Our target is a cyanophage baseplate Pam3 plug gp18 domain-containing protein from Vibrionaceae: MKVKFSFNTYYSETRVSVTLDSVGYDIELIWLDVEELWIASVYQNGRAVTEGRVVVVDMDLFGNIPNVGKLTFEGEKPNRNNIGVDCFLFYYEVSNV

Our starting binder is an antibody Fv: VH: EVQLVESGGGLVQPGGSLRLSCAASEFNVSDRSMSWVRQAPGKGLEWVSVIRQNLDTYYADSVKGRFTISRDNSKNTLYLQMNSLRAEDTGVYYCARVPLGALEYWGQGTLVTVSS VL: DIQMTQSPSSLSASVGDRVTITCQASQDISDFLNWYQQKPGKAPKLLIFDATKLYTGVPSRFSASGSGTDFTFTISSLQPEDIATYYCHQYGTYVWTFGQGTRLEIK

Predicted starting complex, target first:
């Protein structure tokens, strides 16, 4: 099952708390004005699962974690204005990866 | 304007192989997911395969193990290598550009006929 | 694989009629569903994406609704150029499927 997430990207730093396969995570996006790119970080219970990952289409933020689903941005190349417009964060549940 | 041009279709015997090509213009194939969709004569659409921007590939069960999707960024071309062809593989093969799972632009199709 | 069932398989209607086509998924696919139009001898065209969103350049007489397993596609006032076969397409997993299609004719 594919799940789509919303961020309020009006702000250059935004965070959402989500439950994925019964596990809680905090997902953070930060826009870097000088580099002109988004970075993503994922935390579980205050501990970093991954940090400072440049948002690239199809990159699995959980790629180094066994037995979890896939957490990835899909769509058009990310820019300051298109997260939640034509570039989205999706989670693919373990049974559907 | 975005254009996709398929080629490489033809008549082939069962068990044979063909390689389909899809030449893209006005965008880079590396910047999009790309898909193949087929249609048997007089029948509905059947999704065949997708290649993601990161080169991950996915296939319909009916073609898994026999077909391979790939791309060549330097030629801006998508490919479908079809091996161990069967009569049920007969149809028109379309390539399509995919930003989010929507098949946004389609080529004209190329006919593959698998017959003795 | 997720199976997509369209209803009806074919239908005839008059110009100006409201036409409704349905699509049912074998499991919950949220809003990961698209609608395509295919005229004879032509490649399909995208009409609706993400269950409800009208693709650029598509006339406003086309609309769609639904989420989960049940989806509806509507032409509010049928035009002669709308003669085609219409397909739903799910992308709720990395393995995609189409409905079997609905052939639309003008009486």
């Amino acid at each position: 099952m594919k799940v789509k997430f919303s961020f309020n990207t009006y702000y250059s730093e935004t965070r959402v708390s989500v439950t994925l396969d019964s596990v809680g995570y905090d997902i953070e996006l930060i826009w870097l004005d000088v580099e002109e790119l988004w970075i993503a970080s994922v935390y579980q219970n205050g501990r970093a699962v991954t940090e400072g990952r440049v948002v690239v289409v199809d990159m699995d933020l959980f790629g180094n974690i066994p037995n979890v689903g896939k957490l990835t941005f899909e769509g058009e190349k990310p820019n300051r204005n298109n997260i939640g417009v034509d570039c989205f964060l999706f989670y693919y549940e373990v049974s559907n990866v | 304007e975005v254009q996709l041009v398929e080629s490489g279709g033809g008549l082939v015997q069962p068990g044979g192989s063909l390689r389909l090509s899809c030449a893209a213009s006005e965008f880079n194939v590396s910047d999009r997911s790309m898909s193949w969709v087929r249609q048997a004569p007089g029948k509905g659409l059947e999704w065949v395969s997708v290649i993601r921007q990161n080169l991950d590939t996915y296939y319909a069960d009916s073609v898994k193990g026999r077909f391979t999707i790939s791309r060549d960024n330097s030629k801006n071309t998508l490919y479908l290598q079809m091996n161990s062809l069967r009569a049920e593989d007969t149809g028109v093969y379309y390539c399509a550009r995919v930003p989010l799972g929507a098949l946004e632009y389609w080529g004209q199709g190329t006919l593959v006929t698998v017959s003795s | 694989d997720i199976q997509m069932t369209q209803s009806p398989s074919s239908l005839s209607a008059s110009v100006g009629d409201r036409v409704t086509i349905t699509c049912q998924a074998s499991q919950d696919i949220s809003d990961f569903l698209n609608w395509y139009q295919q005229k004879p001898g032509k490649a399909p065209k995208l009409l609706i994406f993400d269950a409800t969103k009208l693709y650029t350049g598509v006339p406003s007489r086309f609309s769609a609704s639904g989420s989960g397993t049940d989806f509806t596609f509507t032409i509010s006032s049928l035009q002669p150029e709308d003669i085609a076969t219409y397909y739903c397409h799910q992308y709720g997993t990395y393995v995609w499927t189409f409905g079997q299609g609905t052939r639309l004719e003008i009486k």

The site combines strand residues, including Lys2, Lys4, Glu74, Phe88, Phe90 and Tyr92, with loop residues such as Val57, Asp58, Lys70, Gly75 and Glu76. Binder residues carry VH or VL, the others belong to the target, and numbering is sequential along each chain. Every structure and binding effect here is computed, not measured.

We begin with VH Arg32Asn + Asn54His + Leu100Arg, and the predicted association deteriorates sharply. The variant cannot be placed reliably. Originally, VH Arg32 pairs with Glu76, VH Asn54 hydrogen-bonds to Asp58, and VH Leu100 lies against Phe88 and Phe90. Losing a salt bridge and pushing a charge onto aromatic rings could both hurt.

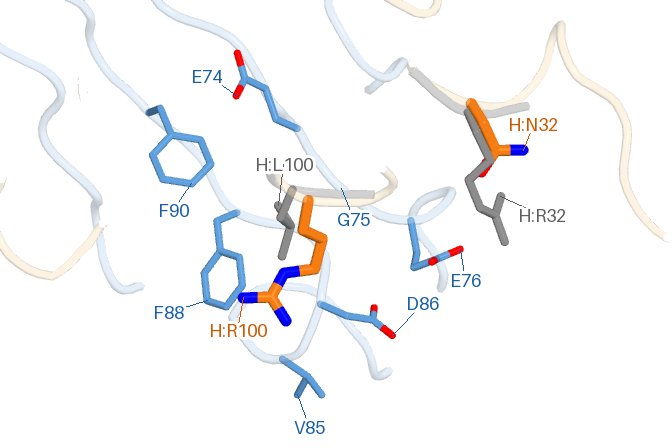
VH Leu100Arg and Arg32Asn are overlaid on the earlier pose, old side chains gray and new orange, with target residues including Glu76, Phe88 and Phe90 in blue. Dashes in these pictures mark polar contacts in a single prediction; the text goes by what most predictions agree on, which may be fewer bonds.

With VL Tyr94Phe, the binder is predicted to rank alongside the running best, so we keep tyrosine. This CDR-L3 ring still rests on Lys70 and Tyr92 but loses its hydrogen bonds to Lys70 and Glu74. Apparently the hydroxyl adds little.

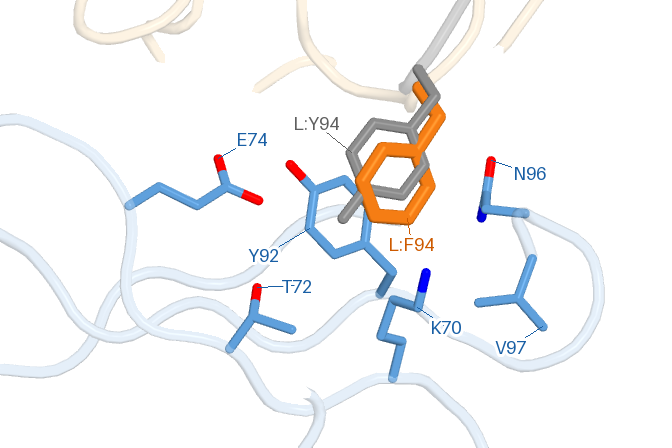
VL Tyr94Phe appears beside target Lys70, Glu74 and Tyr92.

What VH Tyr58Glu + VL Tyr91Phe + VL Gly92Pro does, basically, is greatly reduce predicted binding. No dependable pose emerges. Both tyrosines only graze the target, but VL Gly92 makes a backbone hydrogen bond with Lys2. Proline, rigid and lacking an amide hydrogen, might disrupt it, though we cannot separate the three mutations.

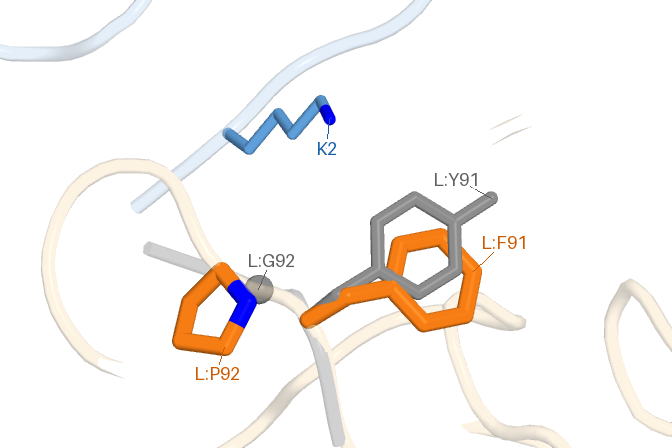
VL Gly92Pro and Tyr91Phe are overlaid on the earlier pose near target Lys2.

Versus the running best, the VH Arg32Lys variant is predicted to be the stronger binder, and we carry it forward. Either side chain makes a salt bridge from CDR-H1 to Glu76, so the contacts don't explain the gain.

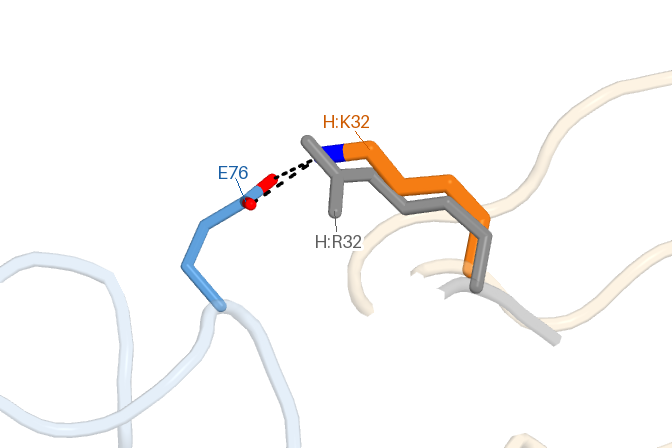
VH Arg32Lys is shown with target Glu76.

VH Ser33Arg + Arg52Trp + Gln53Leu improves computed binding and becomes the running best. The salt bridges to Asp58 and Glu74 pass from VH position 52 to VH Arg33, where serine had no steady contact. VH Trp52 now lies against Asp58, Lys70 and Tyr92, while VH Leu53 keeps the Val57 contact and backbone bond to Asp58.

There are costs: VH Arg33 sits near the like-charged Lys2, and hydrogen bonds disappear from VH Gln53, the VH Asn54 backbone and VL Tyr94. Adding aromatic packing while preserving the charge pairs plausibly outweighs these, but the credit belongs to the trio.

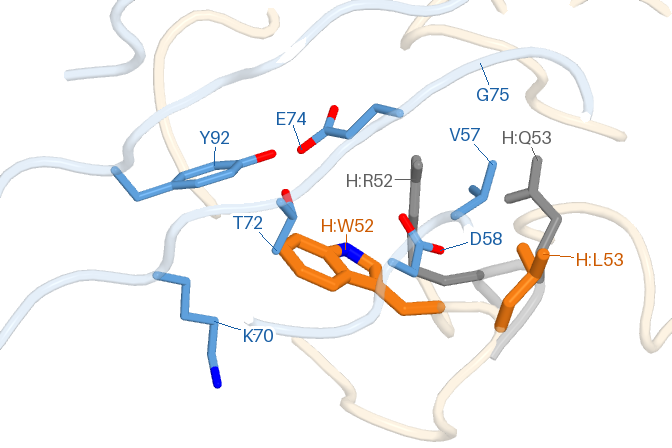
VH Arg52Trp and Gln53Leu appear with target Val57, Asp58, Lys70 and Tyr92.

With VL Ile29Phe, the modelled association seems to hold. The larger CDR-L1 side chain settles against Met1, as do VL Ile2 and VL Gln27. Extra contact at the target's possibly flexible terminus appears to buy little, and we leave it behind.

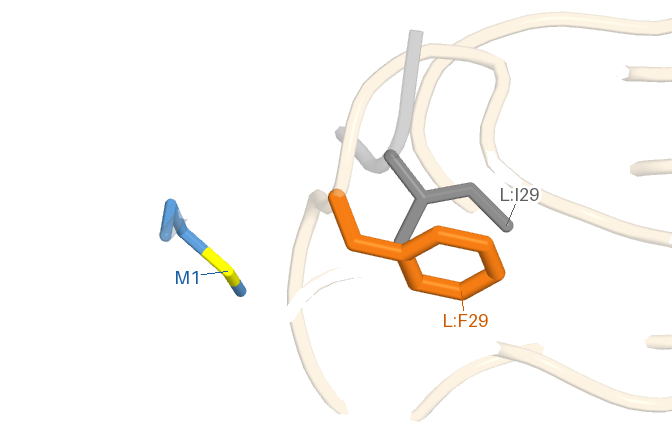
VL Ile29Phe is shown beside target Met1.

With VH Leu53Ile + Asp56Leu + Leu100Arg, the binder is predicted to rank far below the running best. Its placement is uncertain, but leucine cannot preserve the salt bridge from VH Asp56 to Lys70, and arginine again replaces the leucine on Phe88 and Phe90. That arginine is a recurring suspect, though not tested alone.

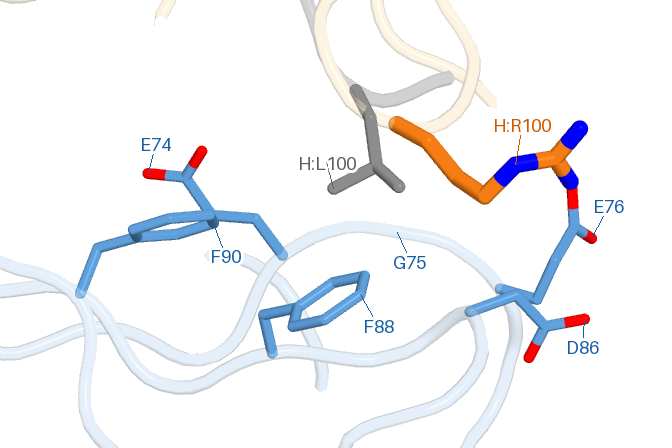
VH Leu100Arg appears with target Glu74, Asp86, Phe88 and Phe90.

What VH Trp52Lys does is sharply reduce predicted binding, leaving no trustworthy pose. We remove the ring that covers Asp58, Lys70 and Tyr92. Arginine was tolerated here earlier, so charge alone is an incomplete explanation. Perhaps, with VH Arg33 now serving the acidic residues, another cation near Lys70 brings mostly repulsion.

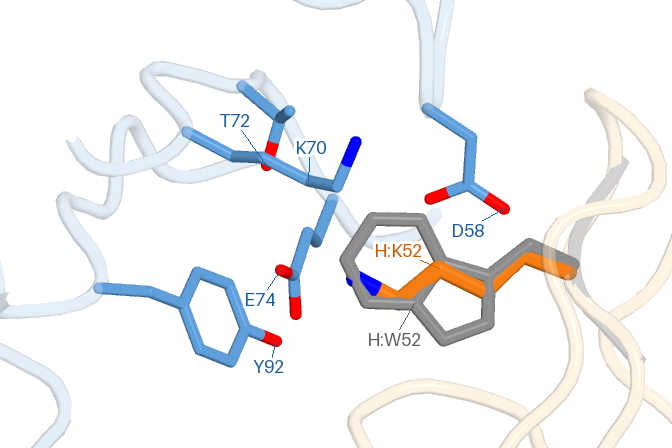
VH Trp52Lys is overlaid on the earlier pose near target Asp58, Lys70 and Tyr92.

Versus the running best, the VH Leu100Ile variant is expected to bind more strongly, and we keep it. This CDR-H3 residue still covers Glu74, Gly75, Phe88 and Phe90 but lets go of Asp86. Elsewhere, VL Tyr91 closes onto Lys2, although VL Lys53 approaches the like-charged Lys4. Isoleucine's branching may simply seat the interface better.

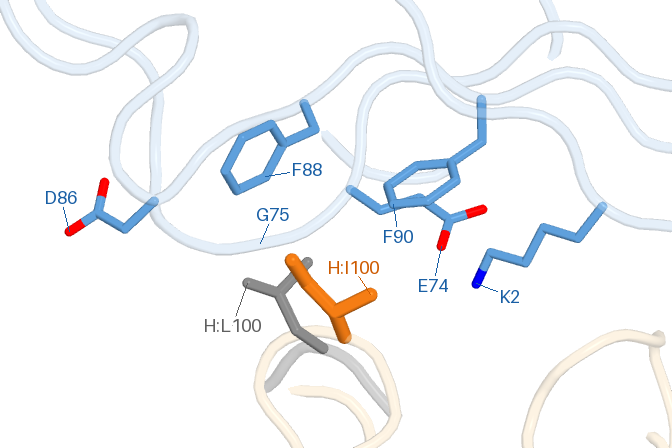
VH Leu100Ile is shown with target Glu74, Asp86, Phe88 and Phe90.

With VH Asp56Gly + VH Ile100Ser + VL Tyr94Trp, the computed association deteriorates badly, and the geometry is unresolved. This step removes Lys70's salt-bridge partner, offers the phenylalanines a small polar residue, and enlarges the ring beside Tyr92. Any of these could contribute.

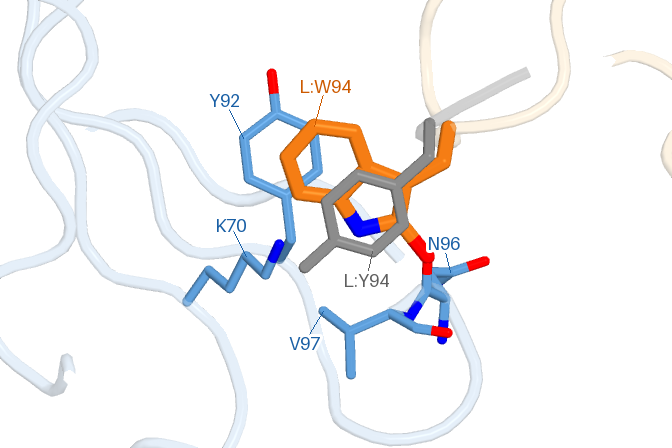
VL Tyr94Trp appears near target Lys70, Tyr92, Asn96 and Val97.

With VH Tyr58Asp, the binder falls far below the running best in predicted binding. The CDR-H2 tyrosine only brushes Lys70, and we have no reliable new pose, so contacts don't explain this. The ring might support its own loop, which also casts suspicion on the earlier VH Tyr58Glu.

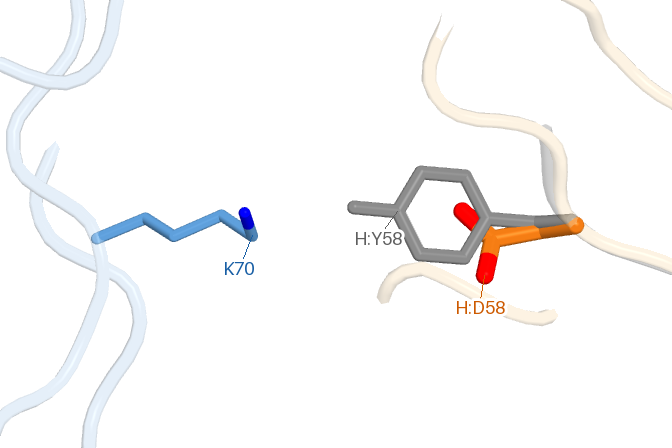
VH Tyr58Asp is overlaid on the earlier pose beside target Lys70.

What VH Leu53Gln + VH Ile100Leu + VL Ser30Gly does, basically, is reduce modelled binding. Contacts at VH 53 and VL 30 stay much the same. VH Leu100 regains Asp86 while VL Tyr91 loses its packing against Lys2. This reverses the isolated isoleucine gain, which probably accounts for some of the drop.

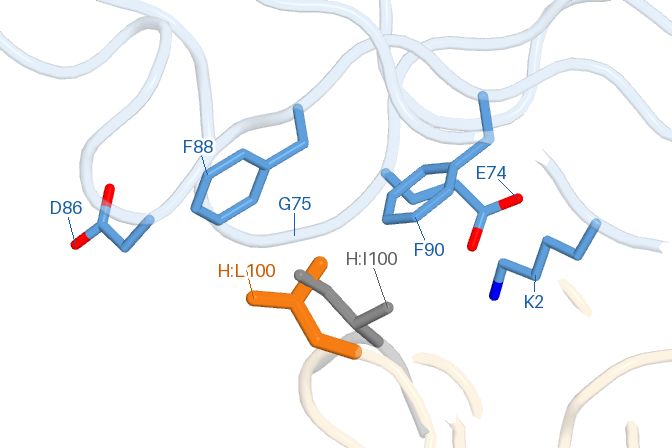
VH Ile100Leu is shown with target Lys2, Asp86, Phe88 and Phe90.

Versus the running best, the VL Ser30Ile + Asp50Lys + Tyr94Gly variant is predicted to be much the weaker binder. Without a credible pose, we can only infer why. Glycine removes the ring against Lys70 and Tyr92, and the charge reversal makes VL more positive as it faces Lys2 and Lys4, though VL Asp50 had no steady contact itself.

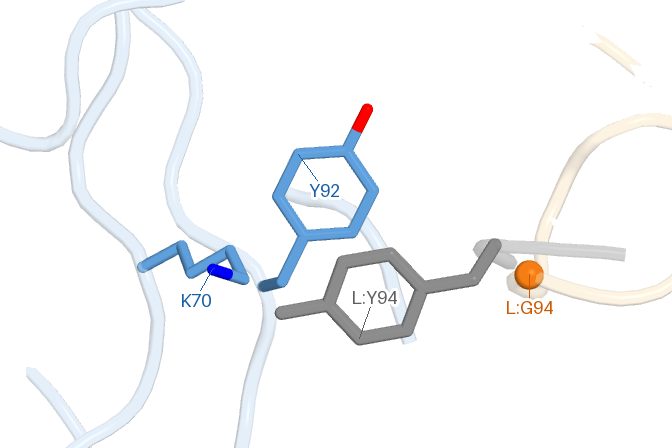
VL Tyr94Gly is overlaid on the earlier pose near target Lys70 and Tyr92.

VL Tyr91Leu weakens predicted binding. Leucine scarcely reaches Lys2, where tyrosine was packed, and VH Ile100 loses contact with Glu74 and Phe90. The ring may therefore help position CDR-H3 as well.

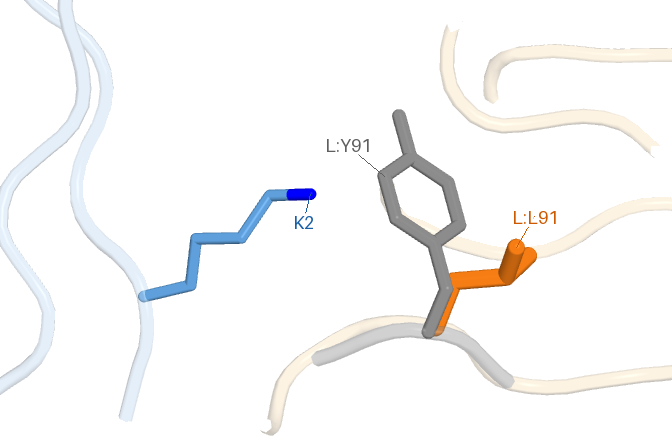
VL Tyr91Leu appears beside target Lys2.

With VH Pro99Tyr + VL Phe32Tyr + VL Tyr94Val, the computed association seems to hold, and the running best stays. VH Tyr99 reaches Gly75 and Glu76 and hydrogen-bonds to the Asp86 backbone. VL Tyr32 bonds to the Lys2 backbone but trades Lys4 for Met1, VL Val94 trades Lys70 for Val97, and VL Tyr91 slips off Lys2. Gains and losses may cancel.

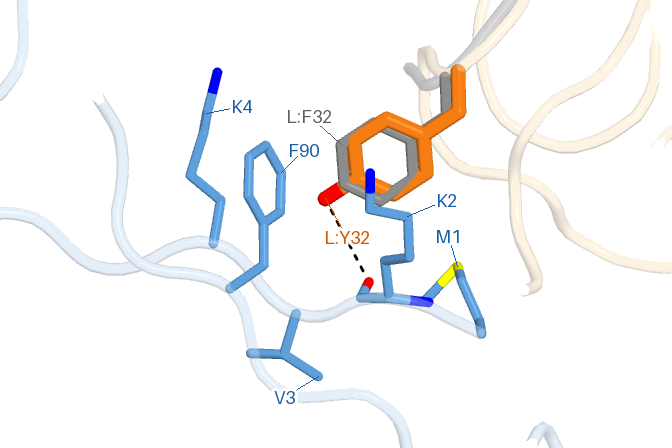
VL Phe32Tyr is shown with target Met1, Lys2, Lys4 and Phe90.

VH Pro99Leu improves predicted binding, and we keep it. Where proline only skims Gly75 and Glu76, leucine rests against both, suggesting that its longer side chain fills spare room between CDR-H3 and this target loop.

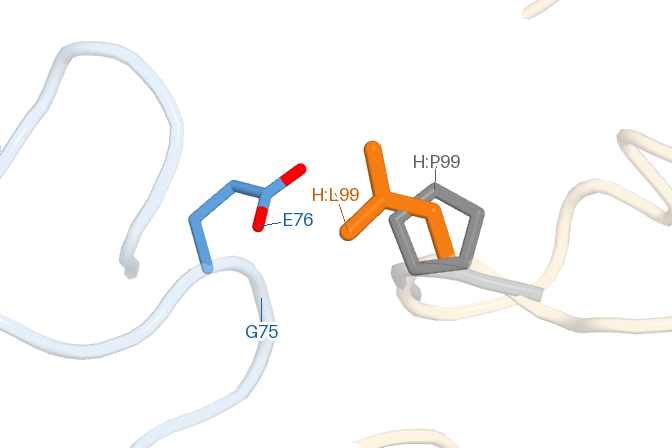
VH Pro99Leu appears beside target Gly75 and Glu76.

Our best design overall carries VH Arg32Lys + Ser33Arg + Arg52Trp + Gln53Leu + Pro99Leu + Leu100Ile, leaves VL unchanged, and is predicted to bind far better than the start: VH: EVQLVESGGGLVQPGGSLRLSCAASEFNVSDKRMSWVRQAPGKGLEWVSVIWLNLDTYYADSVKGRFTISRDNSKNTLYLQMNSLRAEDTGVYYCARVLIGALEYWGQGTLVTVSS VL: DIQMTQSPSSLSASVGDRVTITCQASQDISDFLNWYQQKPGKAPKLLIFDATKLYTGVPSRFSASGSGTDFTFTISSLQPEDIATYYCHQYGTYVWTFGQGTRLEIK

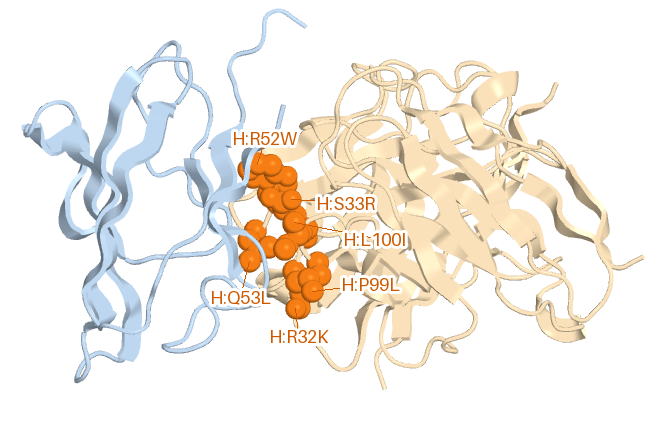
The whole complex shows the target in pale blue and the binder in pale orange, with side chains that differ from the start as orange spheres.

So what does this target want? The predictions favor aliphatic side chains in CDR-H3, with VH Ile100 on Phe88 and Phe90 and VH Leu99 against Gly75 and Glu76. Around them, they favor complementary charges: VH Lys32 for Glu76, VH Asp56 for Lys70, and VH Arg33 for Asp58 and Glu74, the last together with packing from VH Trp52 and VH Leu53. The favored design also keeps aromatic rings at VL 32, 91 and 94, and the backbone bond from VL Gly92 to Lys2.

The predictions argue against lysine at VH 52, aspartate at VH 58 and leucine at VL 91. Less certainly, since they come only in combinations, we should avoid charged or small polar residues at VH 100 and proline at VL 92. And extra contact with Met1 brings no clear predicted benefit.